A surface rich in lysine is an awkward thing to bind, because each lysine is both a charge that wants a partner and a hydrocarbon chain that can be packed against. Our site, on the 50S ribosomal protein L7 of Lactobacillus, mixes such lysines with a small hydrophobic patch and a loop with exposed backbone. The binder is a 119-residue nanobody, numbered sequentially rather than by an antibody scheme. The structures and binding effects here, however plausible, are computed and not measured.

The target sequence is: MHNRKKIINFLGLIQRAGKIVSGTDLVVSSIKTGKVKLVIIASDLSKATRQEIEALAQKKGLPIIDEFSELEISQAIGKTRKVLAVSDLGFSKAIQKKLNEGV

The starting nanobody is: QVKLQESGGGLVQPGESLTLSCAVSVRYGLIETMGWYRQAPGKQREMVASISDDGNTKYLDSVKGRFTVSRDNTKNTVKLQMNSLKPEDTAIYYCNAKVFYNLKDIDYWGQGTQVTVSS

Modelled complex:
Amino acid sequence: MHNRKKIINFLGLIQRAGKIVSGTDLVVSSIKTGKVKLVIIASDLSKATRQEIEALAQKKGLPIIDEFSELEISQAIGKTRKVLAVSDLGFSKAIQKKLNEGV
Amino acid sequence: QVKLQESGGGLVQPGESLTLSCAVSVRYGLIETMGWYRQAPGKQREMVASISDDGNTKYLDSVKGRFTVSRDNTKNTVKLQMNSLKPEDTAIYYCNAKVFYNLKDIDYWGQGTQVTVSS
């Protein structure tokens, strides 16, 4: 709970640093090319889209976060989005560490 | 599970070139660095070249200008182009990958490929 705000704020920082890829199609293509270091899918994403992205991420061994709603994700990056990817290894490691500190 | 498979070693004459290749298969985790180490008879294993996820490279001083490391993040392959080979470069060359998984960095190693430069 208390780490949700920290992670949402951190996503905003990552977006301003130019290290967020957003939108389903662009995220899918970025996973395939090896640019993605973390996948974030909205907790309220449709079943079909969720399954497609999970399969791709799992094939690549990528971490997935699905704890945040579309509203929370959209507020974090300032765009209406259901699917994000972090393209920076350092930021990916930092998010994973922040999640482990919480809840 | 991480698996590394080297190829491209062999016997060459001084001044010739070889390309080593390593395919890295990762089931879980993020590959942070890939690279090449070598071990000559009677010597300790030493780093030859490494390349980070974002393309930053490091080289052993004695190979700078002769060896070039590169990686393909789509295929998870790392290559070592070895030009102007010398007898002193004779060694077993090992592929290395550092992988981040479960909040830990772990080094993984290939089985090695022999490079012999005749004197």
């Amino acid at each position: 709970m208390h780490n949700r705000k920290k992670i949402i704020n951190f996503l905003g920082l990552i977006q301003r640093a130019g290290k967020i890829v957003s939108g389903t199609d662009l995220v899918v293509s970025s996973i395939k090319t090896g640019k993605v270091k973390l996948v974030i899918i909205a907790s309220d994403l449709s079943k079909a889209t969720r399954q497609e992205i999970e399969a791709l991420a799992q094939k690549k061994g990528l971490p997935i976060i699905d704890e945040f709603s579309e509203l929370e994700i959209s507020q974090a990056i300032g765009k209406t989005r259901k699917v994000l990817a972090v393209s920076d290894l350092g930021f990916s490691k930092a998010i994973q560490k922040k999640l482990n500190e919480g809840v | 599970q991480v698996k590394l498979q080297e190829s491209g070693g062999g016997l060459v004459q001084p001044g010739e070139s070889l390309t080593l290749s390593c395919a890295v298969s990762v089931r879980y985790g993020l590959i942070e660095t890939m690279g090449w180490y070598r071990q000559a008879p009677g010597k300790q294993r030493e780093m030859v070249a490494s390349i980070s996820d974002d393309g930053n490279t490091k080289y052993l001083d004695s190979v700078k200008g002769r060896f070039t490391v590169s990686r393909d993040n789509t295929k998870n392959t790392v290559k070592l182009q070895m030009n102007s080979l010398k007898p002193e470069d004779t060694a077993i060359y090992y592929c290395n990958a550092k992988v981040f998984y479960n909040l830990k960095d772990i080094d993984y190693w290939g089985q090695g490929t022999q490079v012999t430069v005749s004197s």

The nanobody initially uses CDR1 to reach the target's Gly61, Pro63 and Leu89, CDR2 to pair with its Lys37, and CDR3 to lie along its helix from Lys93 to Asn100. Each trial mutates the baseline, meaning the best design so far.

Trial 1 combines L30V, D53W and L103N. In CDR1, Leu30 packs on the target's Lys37, Pro63 and Leu89. In CDR2, Asp53 forms a salt bridge with that same lysine and touches Leu89, while Leu103 in CDR3 rests on the target's Gln96, Lys97 and Asn100. Modelling the three suggests much poorer binding, with no reliable pose. Losing a charge pair and altering two hydrophobic contacts may be too much at once, but no single mutation can be blamed.

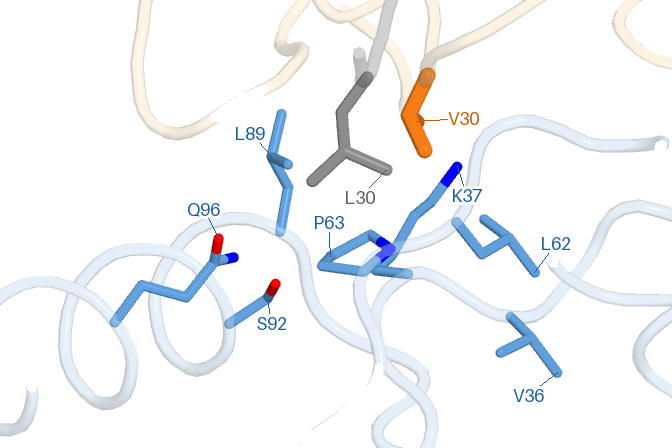
L30V, with the old side chain in gray, the new one in orange, and target residues including Lys37, Pro63 and Leu89 in blue. Only one of the repeated predictions is pictured each time, with dashes for its possible hydrogen bonds; the discussion ignores those that don't recur across predictions.

Trial 2 is G29A, at the CDR1 glycine whose backbone hydrogen-bonds to that of the target's Gly61. The predicted result is a setback. The bond survives, and the nanobody's Tyr28 even gains contacts with the target's Gln58 and Gly61, so the contacts do not explain the loss.

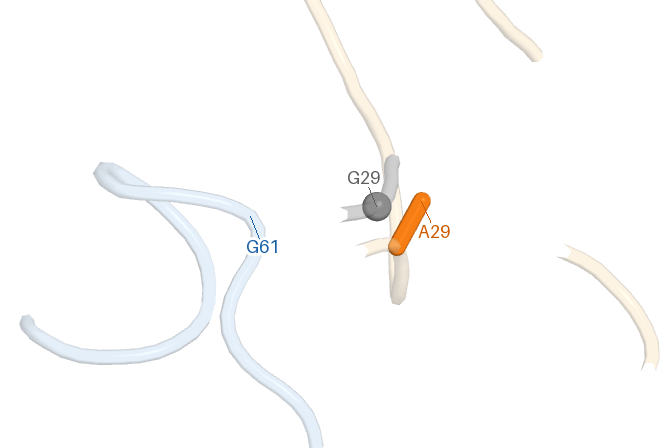
G29A beside the target's Gly61.

Trial 3, G29R, puts a long, positive side chain at the same backbone contact. It makes predicted binding far weaker, and the complex has no dependable pose. Arginine may be too large for so close an approach, and the nearby lysines offer its charge little.

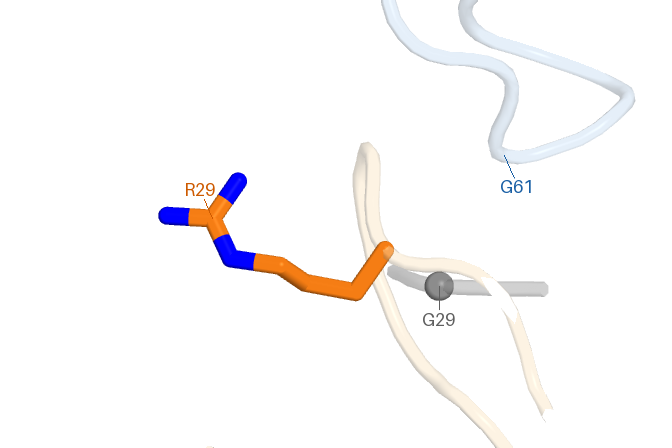
G29R and the target's Gly61.

Trial 4 brings together G29I, I31T and L103M. Gly29 holds the backbone bond, Ile31 in CDR1 only grazes the target's Leu89, and Leu103 lies on the target helix. This variant is expected to bind much worse, and it cannot be placed with confidence. Bulk at position 29 is a suspect, though the three effects are inseparable.

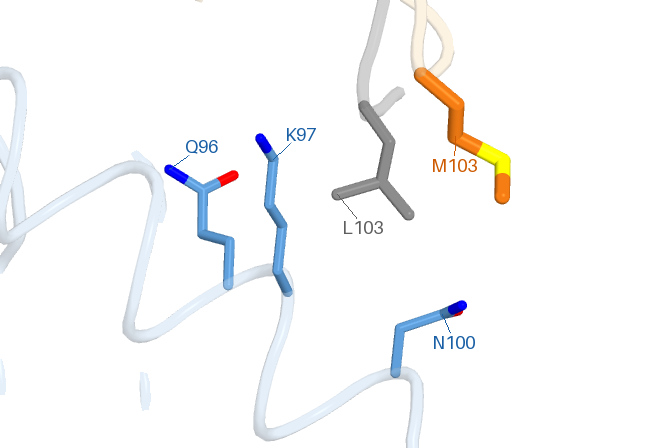
L103M near the target's Gln96, Lys97 and Asn100, with the variant laid onto the earlier design's pose.

Trial 5 tests I31F, replacing the isoleucine that brushes the target's Leu89. The calculation suggests far poorer binding, with no convincing pose. So faint a contact cannot account for that; perhaps Ile31 supports CDR1 from within, and an aromatic ring distorts the loop.

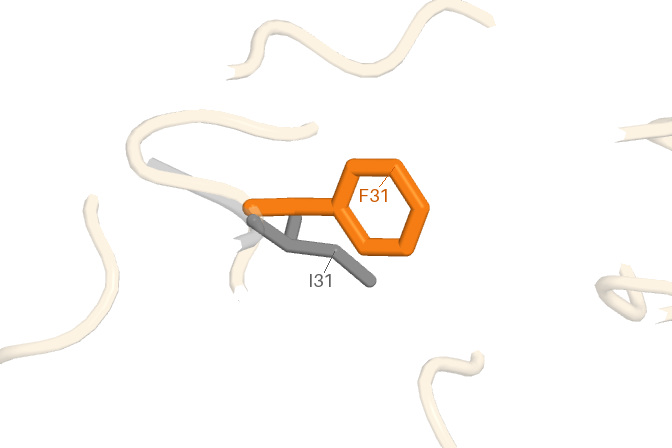
I31F laid onto the earlier design's pose, with no target residue close enough to be drawn.

Trial 6 is E32D. Glu32, in CDR1, packs on the target's Leu89 and makes a salt bridge with its Lys93. The prediction is an improvement, and this becomes the baseline. Aspartate keeps both contacts with one methylene fewer, so it plausibly holds the same charge pair with less flexibility to give up.

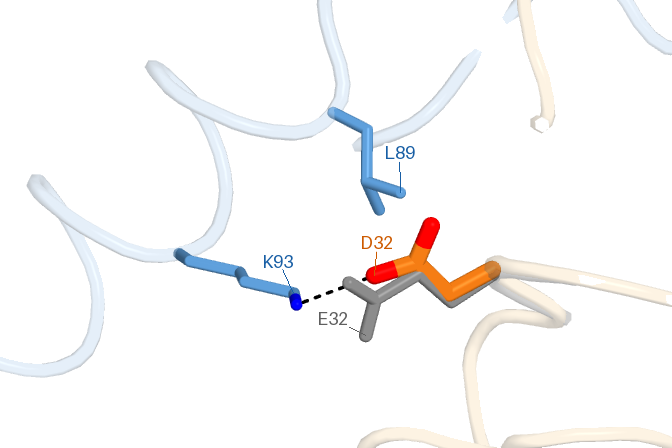
E32D with the target's Leu89 and Lys93.

Trial 7 tries G29A with Asp32 in place, again at the backbone bond to the target's Gly61. It makes computed binding much weaker. The bond persists, the nanobody's Tyr28 adds another to Gly61, and its Phe100 reaches the target's Gln96. Once more, added contacts are no guide to the outcome.

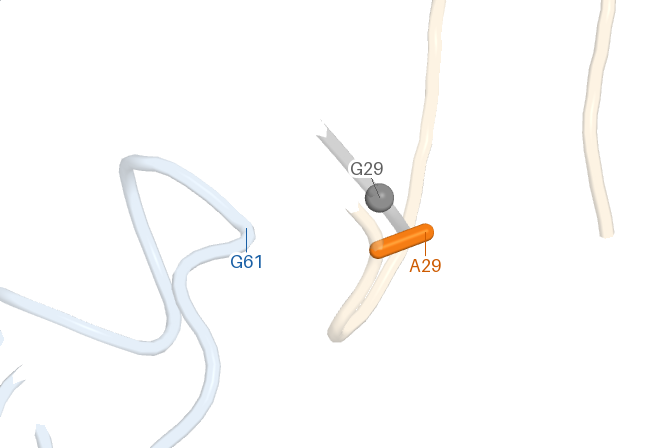
G29A next to the target's Gly61.

Trial 8 takes L103M alone, changing the leucine that packs on the target's Gln96, Lys97 and Asn100. The variant is predicted to bind worse. Methionine touches the same three residues, so its more flexible chain may cost more to order while bringing nothing new.

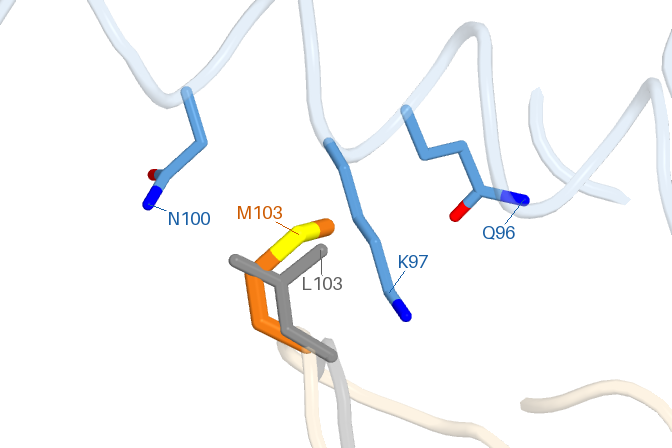
L103M against the target's Gln96, Lys97 and Asn100.

Trial 9, G29D, places an acid at the backbone contact with the target's Gly61. Modelling suggests far poorer binding and yields no trustworthy pose. With arginine also disfavored, the difficulty is probably room or loop geometry more than the sign of the charge.

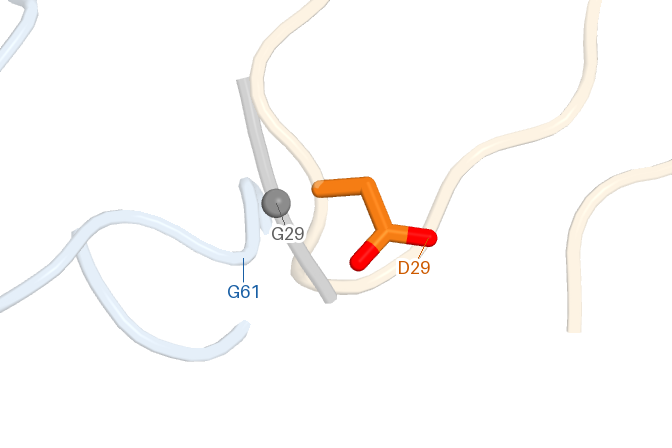
G29D near the target's Gly61, with the variant laid onto the earlier design's pose.

Trial 10 combines Y28N, L30I and L103A. Tyr28 in CDR1 skims the target's Gly61, Leu30 sits on its Lys37, Pro63 and Leu89, and Leu103 covers its Gln96, Lys97 and Asn100. The computed result is an improvement, and all three carry forward. Asn28 lightly touches the target loop from Gly61 to Pro63, Ile30 trades Leu89 for Ser92, and Ala103 keeps only Asn100. The nanobody's Asp53 now also packs on the target's Lys37, and its Phe100 on Gln96. Two smaller side chains may let the loops settle differently, but the credit belongs to the set.

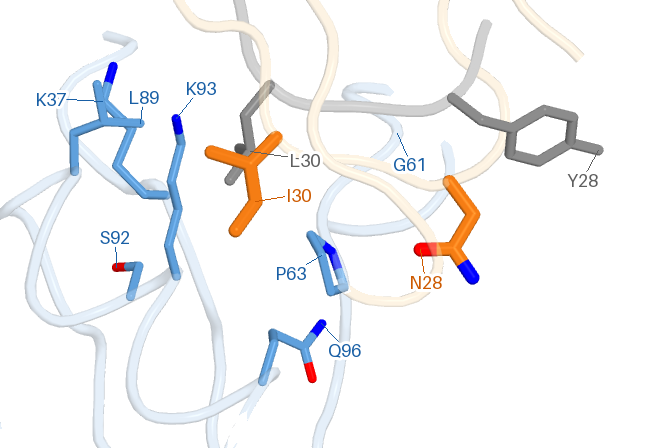
L30I and Y28N among target residues including Lys37, Gly61, Pro63 and Ser92.

Trial 11 applies G29A to this baseline, where the glycine still bonds to the target's Gly61. It makes predicted binding stronger and is kept. Both Asn28 and Ala29 now make backbone bonds to Gly61, and the nanobody's Val26 packs on it. Framework Thr74 loses its hydrogen bond to the target's Thr33 but packs against it. Since alanine was unfavorable twice before, the effect seems to depend on its surroundings: with Asn28 and Ile30 alongside, the methyl may steady a loop shape that suits the target.

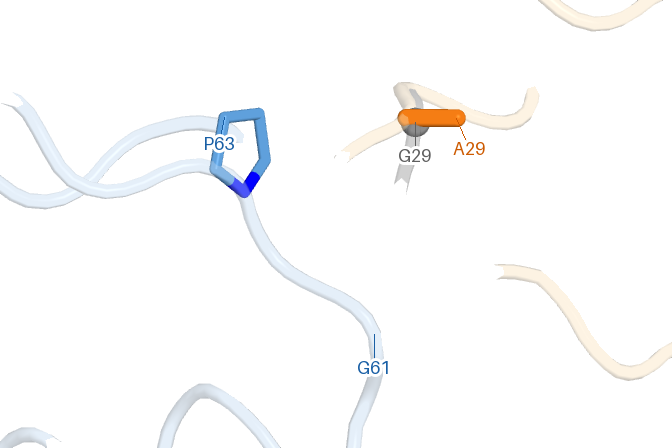
G29A with the target's Gly61 and Pro63.

Trial 12 is R27K, at a CDR1 arginine that hardly meets the target's Gly61. The variant is expected to bind about the same, and the baseline stays. Lysine is just as peripheral, and one long cation apparently serves as well as the other.

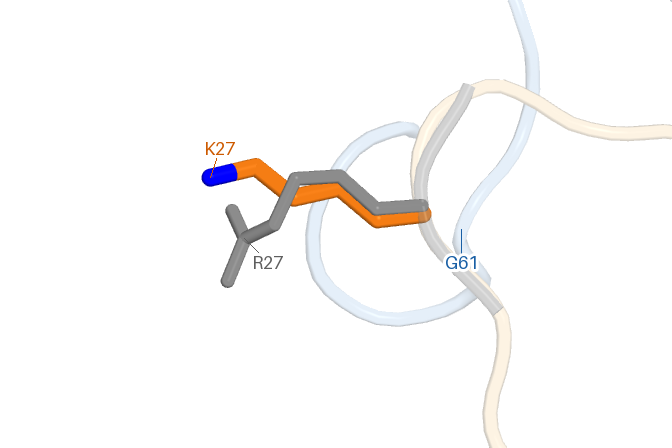
R27K near the target's Gly61.

Trial 13, D105N, neutralizes the CDR3 aspartate that forms a salt bridge with the target's Lys93. The calculation suggests poorer binding. Asparagine still hydrogen-bonds to the lysine, and the nanobody's Asn76 gains a bond to the backbone of the target's Lys60. As the two side chains are nearly the same shape, the missing charge is the likely cost.

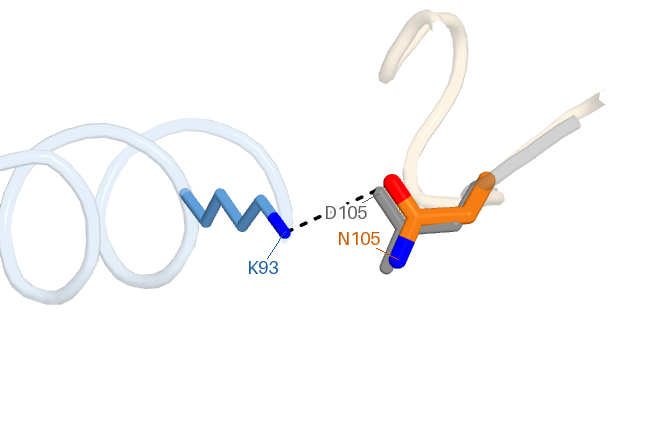
D105N and the target's Lys93.

Trial 14 is A29W, at the alanine whose backbone bonds to the target's Gly61. The prediction is a large setback, without a credible pose. An indole probably cannot fit where two backbones meet, consistent with the other large residues tried here.

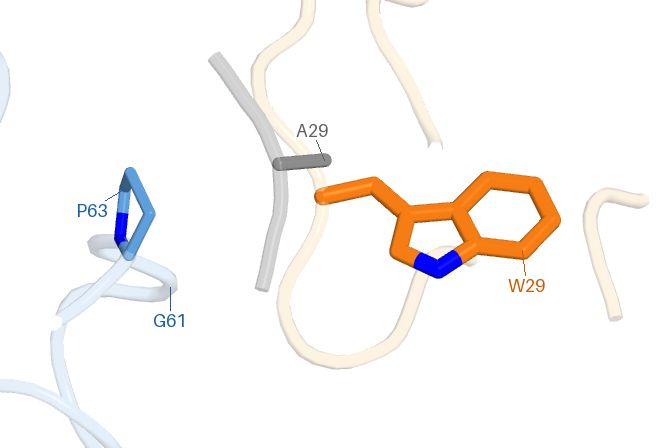
A29W beside the target's Gly61 and Pro63.

Trial 15, N28H, changes the other residue bonded to the backbone of the target's Gly61. It makes modelled binding weaker. Histidine retains the bond, so the contacts leave this unexplained, although a ring may suit the loop less well than a compact amide.

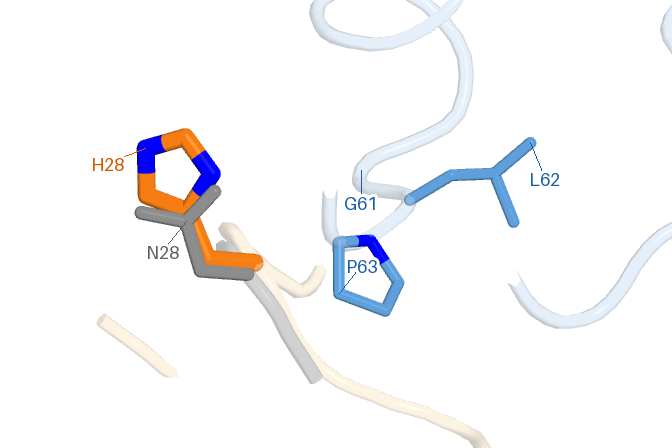
N28H with the target's Gly61, Leu62 and Pro63.

Trial 16 is F100D. The nanobody's Phe100, in CDR3, packs on the target's Lys93, Gln96 and Lys97. This variant is predicted to bind far worse, and no clear pose emerges. An acid looks attractive between two lysines, but the ring presumably lies on their hydrocarbon chains, which aspartate cannot cover.

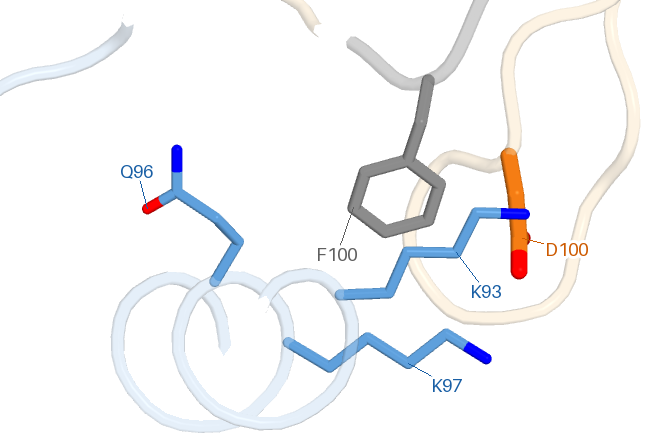
F100D near the target's Lys93, Gln96 and Lys97, with the variant laid onto the earlier design's pose.

Trial 17, N28T, puts another small polar residue at the backbone bond from Asn28 to the target's Gly61. Modelling suggests much poorer binding, with the pose left uncertain. Threonine branches at its beta carbon, unlike tyrosine, asparagine or histidine, and may resist the backbone shape needed here.

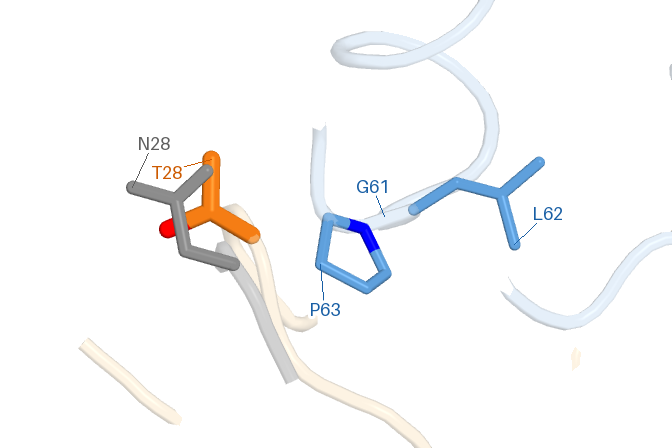
N28T beside the target's Gly61, Leu62 and Pro63.

Trial 18 tries N28V at that same contact with the target's Gly61. The computed result is a large setback, again with no settled pose. Valine has threonine's shape without its hydroxyl, which supports branching as the shared problem.

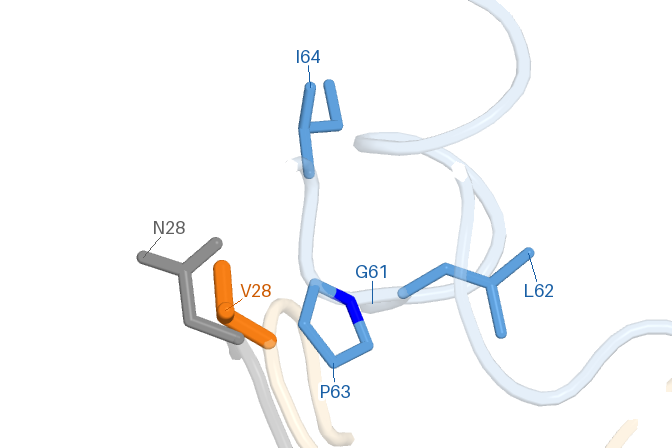
N28V near the target's Gly61 to Ile64, with the variant laid onto the earlier design's pose.

Trial 19 is I30E, replacing the isoleucine packed on the target's Lys37, Pro63 and Ser92. It makes predicted binding far weaker. Glutamate touches the target's Pro63 and Leu89 and hydrogen-bonds to its Ser92 and Gln96, but makes no salt bridge with Lys37. The nanobody's Asp53 stops packing on that lysine, and its Asn73 leaves the target's Gly34. The new bonds probably cannot repay the cost of burying a charge in a hydrophobic patch.

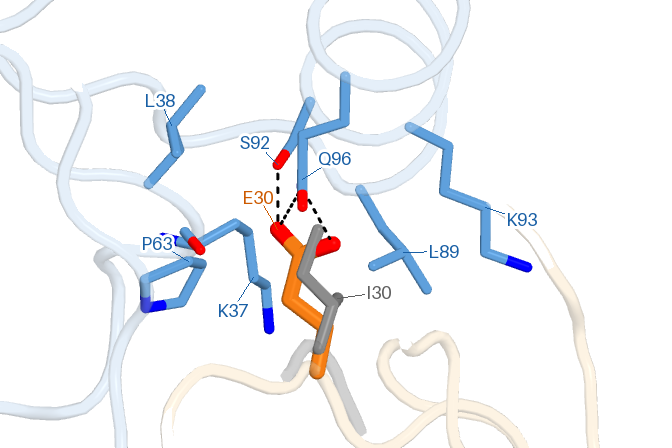
I30E among target residues including Lys37, Pro63, Leu89, Ser92 and Gln96.

The best design is therefore the one from trial 11, carrying Y28N, G29A, L30I, E32D and L103A. It has a confidently modelled interface and is predicted to bind far better than the starting nanobody.

Its sequence is: QVKLQESGGGLVQPGESLTLSCAVSVRNAIIDTMGWYRQAPGKQREMVASISDDGNTKYLDSVKGRFTVSRDNTKNTVKLQMNSLKPEDTAIYYCNAKVFYNAKDIDYWGQGTQVTVSS

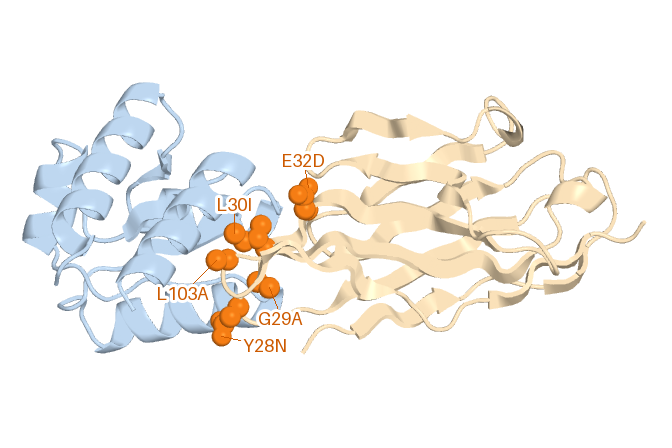
The whole final complex, with the target pale blue, the binder pale orange, and side chains that differ from the start as orange spheres.

For this target, the predictions favor a CDR1 that meets Gly61 backbone to backbone, with asparagine at binder position 28 and a very small residue at 29, alanine being preferred only in the remodelled loop. They favor an aliphatic side chain at 30 over the target's Pro63 and Lys37, and keeping isoleucine at 31. The target's Lys93 is best served by aspartates at binder positions 32 and 105, while Asp53 pairs with its Lys37, though that bridge is never tested alone. Phe100 should stay to cover the target helix, and alanine suffices at 103 in the final combination.

The predictions disfavor beta branching at binder position 28, bulk or charge at 29, an aromatic ring at 31 and loss of the charge at 105. They also argue against acids at 30 and 100, where this positively charged target appears to want hydrophobic packing.